# Mutating an antibody Fv against tubulin polymerization promoting protein

The target was tubulin polymerization promoting protein from Clupeocephala, a group of bony fishes; the sequence used may represent a single domain. The site was a lysine-rich surface formed by helices and adjoining loops. The binder was an antibody Fv, made of heavy and light variable domains.

Target sequence: MLYFSLLTALEEAFRRFAIHGDTRATGKEMHGKNWSKLCKDCGVIDGKSITLTDVDIVFSKVKKKSARNITYDEFKTALAELARKKYKDKTGEERLRN

Starting design: VH: QVQLQESGPGLVAPSQSLSITCTVSGFSLTDSHINWVRQPPGKGLEWLGMIIYDGSTNYNSALKSRLSISKDNSKSQVFLKMNSLHTDDTARYYCARGTISSFTYWGQGTTLTVSS VL: DIVLTQSPASLSASVGETVTITCRASGNIDDILAWYQQKQGKSPQLLVYYADRLLDGVPSRFSGSGSGTQYSLKINSLQPEDFGSYYCQHVDDYSSTFGGGTKLEIK

Computed backbone of the complex, before any changes:
């Protein structure tokens, strides 16, 4: 129940940001400009370990080569990639100290 | 702190080859696209090509027969090579860290003069 | 390939005036347009990305607008430090192009 509710909330957030400011958007795919806004608004971009450039590069890694948008599955992959990058140094430092 | 710095020969004779190095710091080349841009004196910006995070390259179609871009991830260096130089290749050469939307960080540029 | 046509090529204006520079794309670029300022002898500096988003630290007197194939950079209440050259740019996935530039000079 709780796990299913969290997945629904994430997908709902994806749709909300996918249509933000774009009258042509259907909410099924997310343009890079809305991805960067999501990352900024949600604090993924912290100005230190994750920059605007970092999130845009991750977007380019997960999308199809000829596309300008990402799907929900690609969005989840991008979040996982950013999570690994954000906690890479801290996790390594914690293991070394422990 | 993200930094890019170009270094090159300054003066080269026509028909010879150019090699410019972009040395980067503050980020990994495996997480970056690096672009090369030139600007002839008093003229506009011209994109030359790029190398992306996985080592793939793309070039300005008008120049691609003369261009080669490569990198050494462990040395944090990107290399621009251009063959068969003409006096028209005289310009300031920049490397820039790009995104899918813009080039957010630029080097200071290095001047190449092609003169006999 | 996308061609960007930037106008005017040069522009004279006084401090305190408002100016608008335009950039027309040869095809739909889906708001993937950036604006740069370049001072004499310096590297270009990003002002605007995704057509209308100001980079942090850029004064609010700068604004970008447009969609599809038509885009503009507006500078309200020009300051002495705003004179220089301006370029629009489109980044396709694995290529890029610049407009021809606009030189903004003090009248």

The structures were modeled and every binding verdict was predicted from them, with nothing measured. Binder residues carry the prefix H: (heavy) or L: (light), while unprefixed residues, such as the histidine H31, belong to the target. Numbering runs sequentially along each chain rather than following an antibody scheme. Each candidate was made from, and compared with, the best design so far.

## Candidate 1: H:T30R and L:Y50D

H:T30, in CDR-H1, only grazed K61, while L:Y50, in CDR-L2, packed against G32 and K33. The paired change seemed to hurt predicted binding, and the candidate was dropped.

No reliable pose emerged. Losing a ring that could lie against glycine may have mattered, as may adding a positive charge near K61.

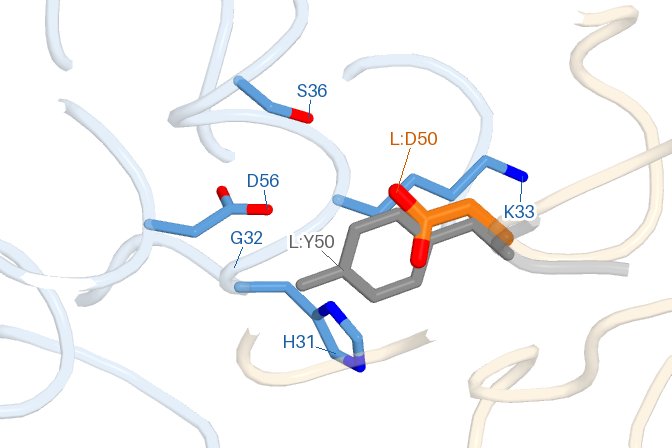
L:Y50D near target H31, G32, K33, S36 and D56, with the old side chain in gray, the new one in orange and target residues in blue. In every panel, a dashed line is a polar contact in that particular model; only those that persist from model to model count as bonds in the text.

## Candidate 2: L:D31F and L:R53P

L:D31, in CDR-L1, formed a salt bridge with K33. L:R53, in CDR-L2, lay against K33 and K37 and hydrogen-bonded to S36 and the K33 backbone. When both mutations were applied, predicted binding persisted about unchanged, and neither was kept.

The phenylalanine rested on K33, which the proline scarcely reached. The arginine's contacts were perhaps worth little because they held a positive charge among lysines.

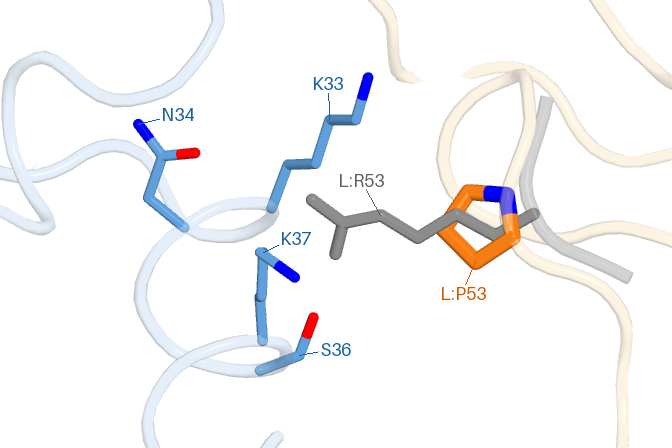
L:R53P beside target K33, N34, S36 and K37.

## Candidate 3: L:N28S

L:N28, in CDR-L1, brushed R24 and R68. Predicted binding after the mutation remained comparable, so the asparagine stayed.

Serine made no lasting contact, suggesting that this peripheral position contributed little.

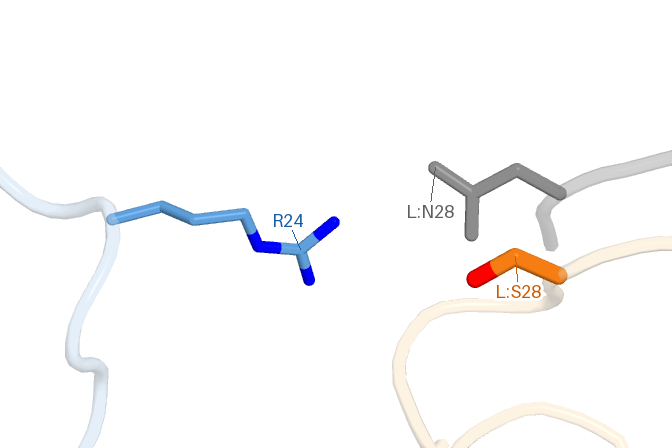
L:N28S near target R24.

## Candidate 4: H:Y53W

H:Y53, in CDR-H2, packed against K61. Tryptophan here left modeled binding essentially as it was and was not adopted.

The larger ring also lay against K61, apparently finding nothing more to grip.

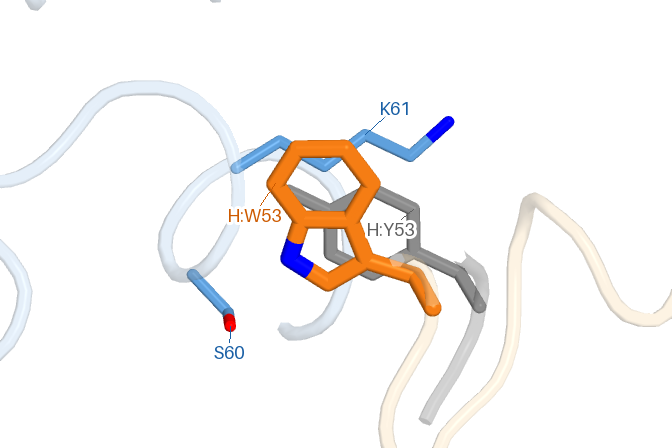
H:Y53W beside target S60 and K61.

## Candidate 5: H:R97T

H:R97, in CDR-H3, rested on T53 and formed a salt bridge with D54. The mutation was predicted to be neutral for binding and was set aside.

Threonine kept neither contact. An exposed salt bridge may barely repay the cost of stripping water from its charges, which could explain the tolerance.

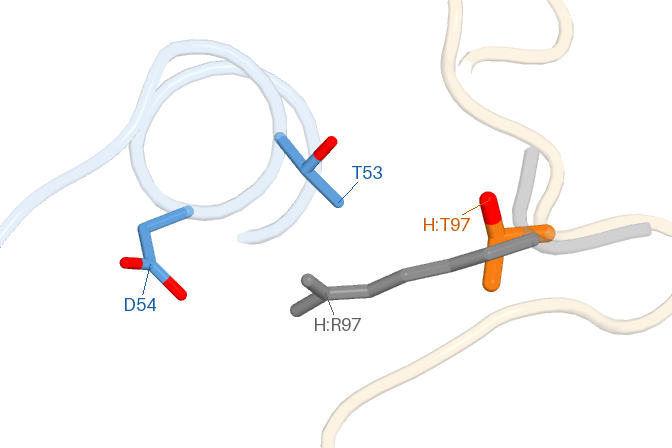
H:R97T near target T53 and D54.

## Candidate 6: H:I100M, L:Y50Q and L:R53D

H:I100, in CDR-H3, packed against D56, F59 and S60, while L:Y50 and L:R53 flanked K33. Under these mutations, the interface was expected to become weaker, and the candidate was discarded.

The complex could not be modeled with confidence. As in candidate 1, L:Y50 had been replaced, making it a suspect, although either accompanying mutation could have contributed.

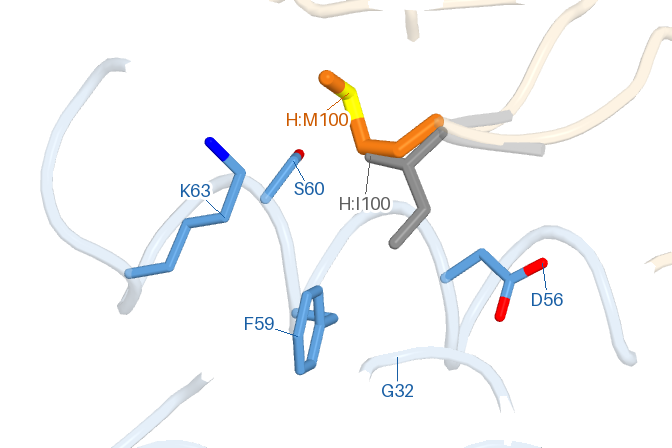
H:I100M near target G32, D56, F59, S60 and K63.

## Candidate 7: L:D31K

This mutation reversed the charge of L:D31, the salt-bridge partner of K33. The change seemed to hurt predicted binding and was rejected.

No dependable pose was found. Because candidate 2 had tolerated phenylalanine here, repulsion from K33 was a likelier cause than the missing salt bridge alone.

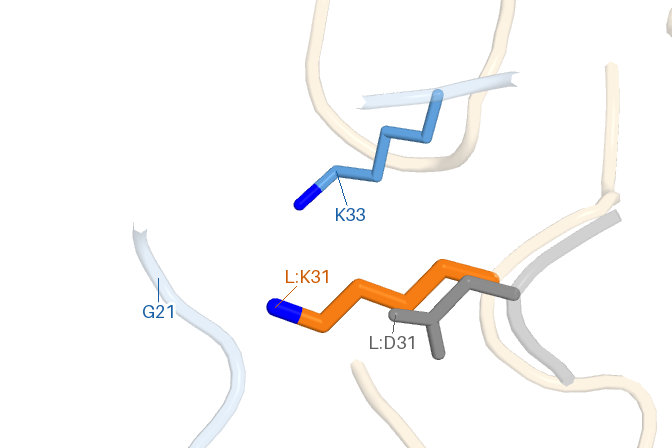
L:D31K near target G21 and K33.

## Candidate 8: H:I52N, L:R53D and L:L55Y

Neither H:I52, in CDR-H2, nor L:L55, in CDR-L2, touched the target consistently, whereas L:R53 contacted K33, S36 and K37. When the mutations were applied, modeled binding strengthened, and all three were carried forward.

L:D53 formed a salt bridge with K33, which L:D31 gave up, and L:Y55 packed against L52. H:N52 remained out of contact. Elsewhere, hydrogen bonds appeared from H:T99 to D56 and from the L:Y50 backbone to K33, while H:I100 lost its packing on D56. Better charge matching and added cover for a leucine were plausible causes, though no mutation was tested alone.

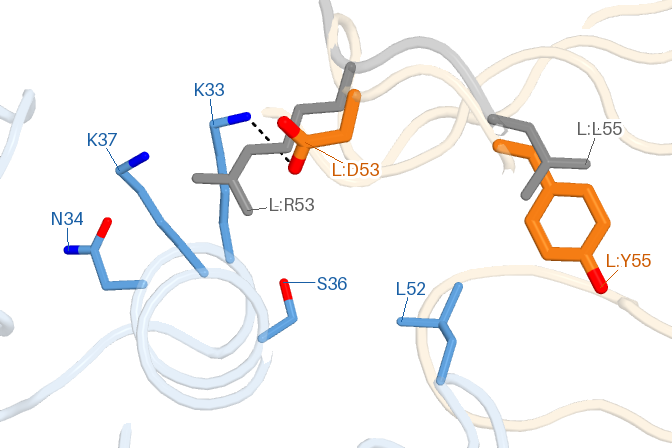
L:R53D and L:L55Y with target K33, N34, S36, K37 and L52.

## Candidate 9: H:T99V

H:T99, in CDR-H3, lay against T53 and D56 and hydrogen-bonded to D56. Predicted binding after the mutation improved, and this became the best design so far.

Valine packed against D56, I57 and S60, and neighboring H:I100 gained contact with D56 and K63. Valine resembles threonine in shape but has a methyl in place of the hydroxyl. Nonpolar packing beside I57 apparently outweighed the lost hydrogen bond.

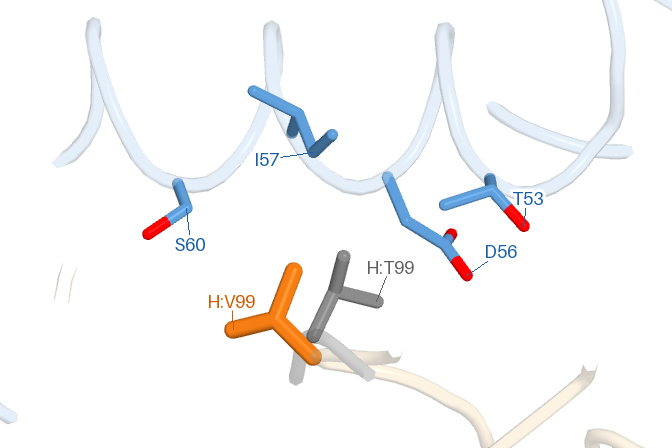
H:T99V among target T53, D56, I57 and S60.

## Candidate 10: L:Y55S and L:D93G

L:Y55 covered L52. L:D93, in CDR-L3, formed a salt bridge with K63 and a hydrogen bond to the S66 backbone. Together, the mutations weakened predicted binding and were not kept.

Neither small residue held the target, and the L:D53 salt bridge to K33 and the L:Y94 hydrogen bond to S66 also disappeared. Shortening probably removed useful contacts at separate patches, but their shares of the loss were unresolved.

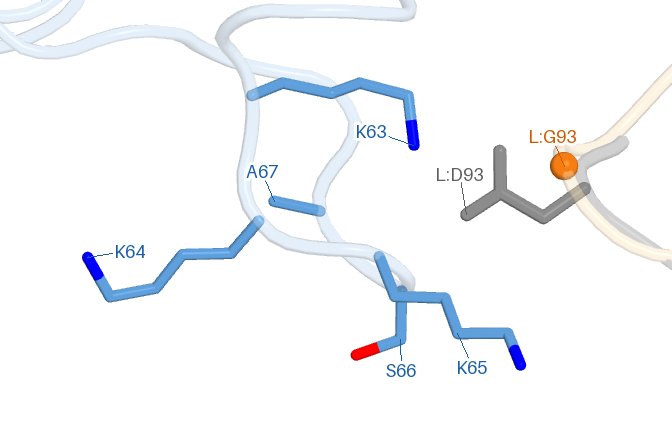
L:D93G beside the target loop of K63, K64, K65, S66 and A67.

## Candidate 11: H:I100L and L:I29A

H:I100 packed against D56, F59, S60 and K63, while L:I29, in CDR-L1, just reached R68. The pair was predicted to be unfavorable for binding and was dropped.

Leucine kept the helical contacts but missed K63, and alanine still grazed R68. L:I32 also lost contact with H31, and H:D31 its salt bridge with K85. Leucine's different branching may have fitted less well, or alanine may have loosened support for CDR-L1.

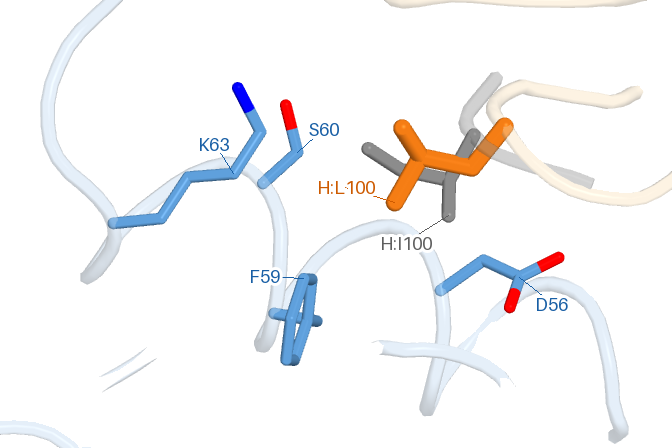
H:I100L against target D56, F59, S60 and K63.

## Candidate 12: H:Y53D and H:T104A

H:Y53 rested on K61, and H:T104, in CDR-H3, touched L52 and hydrogen-bonded to T53. Under these mutations, the interface was expected to become stronger, and both were retained.

Aspartate barely reached K61, and alanine barely reached T53, so the contacts did not explain the gain. Longer-range attraction between the new negative charge and the target's lysines was one possibility.

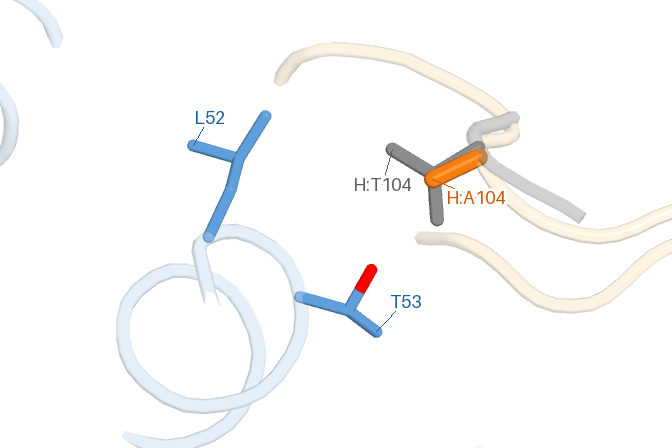
H:T104A near target L52 and T53.

## Candidate 13: H:S101L and L:Y50Q

H:S101, in CDR-H3, hydrogen-bonded to D56. L:Y50 now packed against H31, G32, K33 and S36, with its backbone bonded to K33. The change seemed to hurt predicted binding severely, and the candidate was discarded.

No trustworthy pose was obtained. Glutamine probably could not replace the broad tyrosine ring, and leucine could not make serine's side-chain hydrogen bond; either might have been responsible.

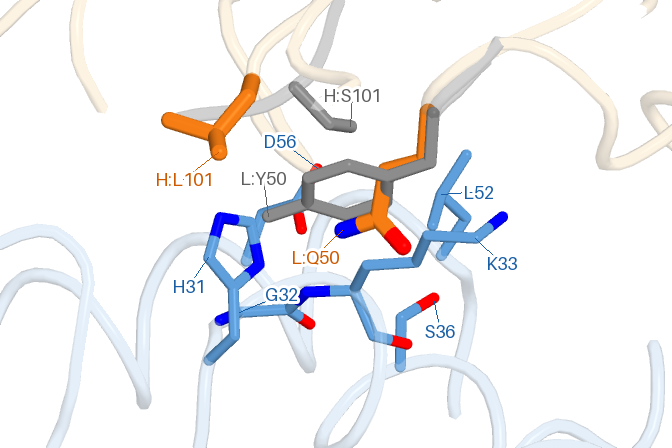
L:Y50Q and H:S101L, superimposed on the earlier design's pose, with target H31, G32, K33, S36, L52 and D56.

## Candidate 14: H:D31N and L:D53M

H:D31, in CDR-H1, formed salt bridges with K61 and K85, as L:D53 did with K33. When both were neutralized, predicted binding stayed about the same, and the aspartates were kept.

Asparagine hydrogen-bonded to K61, methionine lay along K33 and K37, and L:D31 regained its salt bridge with K33. These substitute contacts probably compensated, suggesting that neither charge was essential.

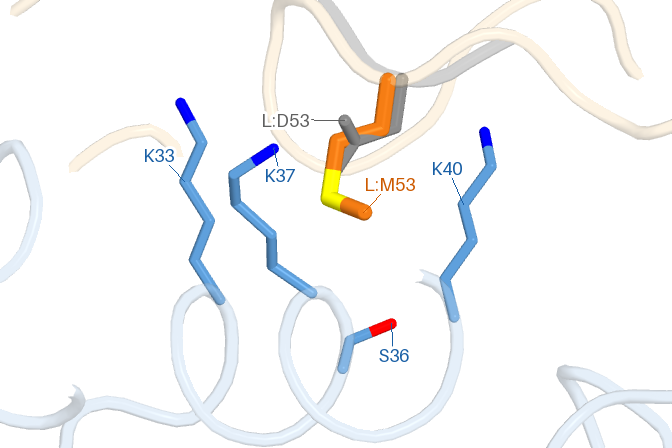
L:D53M beside target K33, S36, K37 and K40.

## Candidate 15: H:D31I, H:A104S and L:Y55W

H:D31 paired with K61 and K85, H:A104 grazed T53, and L:Y55 covered L52. Predicted binding after these mutations deteriorated, and none was adopted.

Isoleucine only brushed I57 and K85, whereas serine hydrogen-bonded to T53 and tryptophan still packed against L52. Losing a polar partner for K61, which asparagine had preserved, was a plausible cause, though the other mutations could not be cleared.

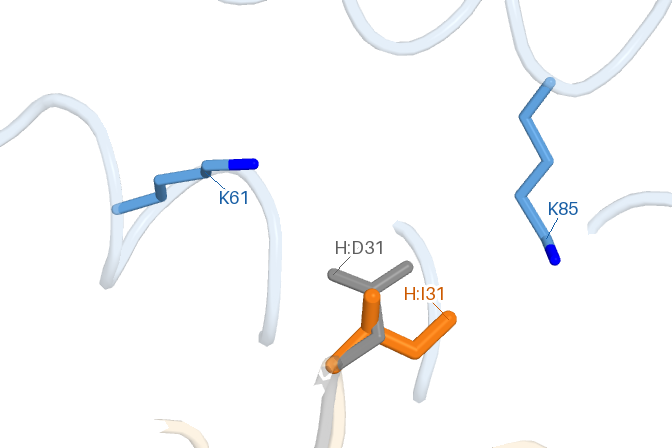
H:D31I near target K61 and K85.

## The final design

Candidate 12 was the best overall, carrying H:I52N, H:Y53D, H:T99V, H:T104A, L:R53D and L:L55Y. It was predicted to bind far better than the starting design, with moderate confidence in the modeled interface.

Final design: VH: QVQLQESGPGLVAPSQSLSITCTVSGFSLTDSHINWVRQPPGKGLEWLGMINDDGSTNYNSALKSRLSISKDNSKSQVFLKMNSLHTDDTARYYCARGVISSFAYWGQGTTLTVSS VL: DIVLTQSPASLSASVGETVTITCRASGNIDDILAWYQQKQGKSPQLLVYYADDLYDGVPSRFSGSGSGTQYSLKINSLQPEDFGSYYCQHVDDYSSTFGGGTKLEIK

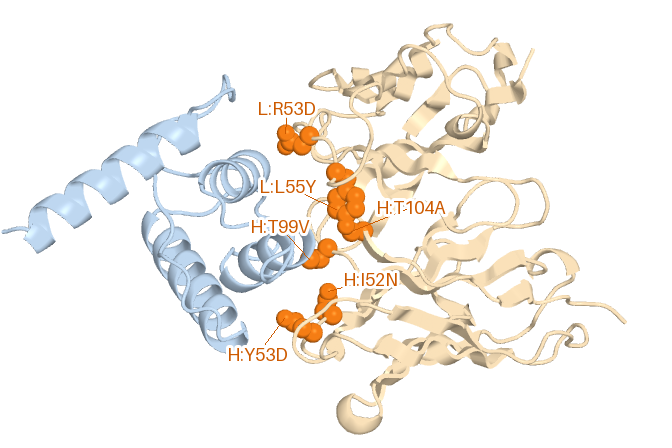
The whole final complex, with the target in pale blue, the binder in pale orange and the side chains that differ from the start as orange spheres.

## What the target wants from a binder

The predictions favored compact nonpolar side chains in CDR-H3 against the helix running from D56 to S60. H:V99 was the only gain traced to a single mutation, and beside it lay H:I100 and H:S101, a small polar partner for D56. They also favored aromatic residues in CDR-L2, with L:Y50 against G32 and K33 and L:Y55 over L52. Every candidate that replaced L:Y50 lost its reliable pose, although each carried other mutations.

Around this packing, the predictions favored acidic residues facing basic ones: H:D31 at K61 and K85, L:D30 at R68, L:D52 and L:D53 at K33, and L:D93 at K63. Some of these charges appeared dispensable when other contacts took over, and L:N28 and H:R97 tolerated smaller replacements.

The clearest thing to avoid was a positive charge at L:31, next to K33. With less certainty, the predictions also argued against replacing L:Y50 or H:I100, shortening L:Y55 and L:D93 together, or leaving K61 without a polar partner at H:31.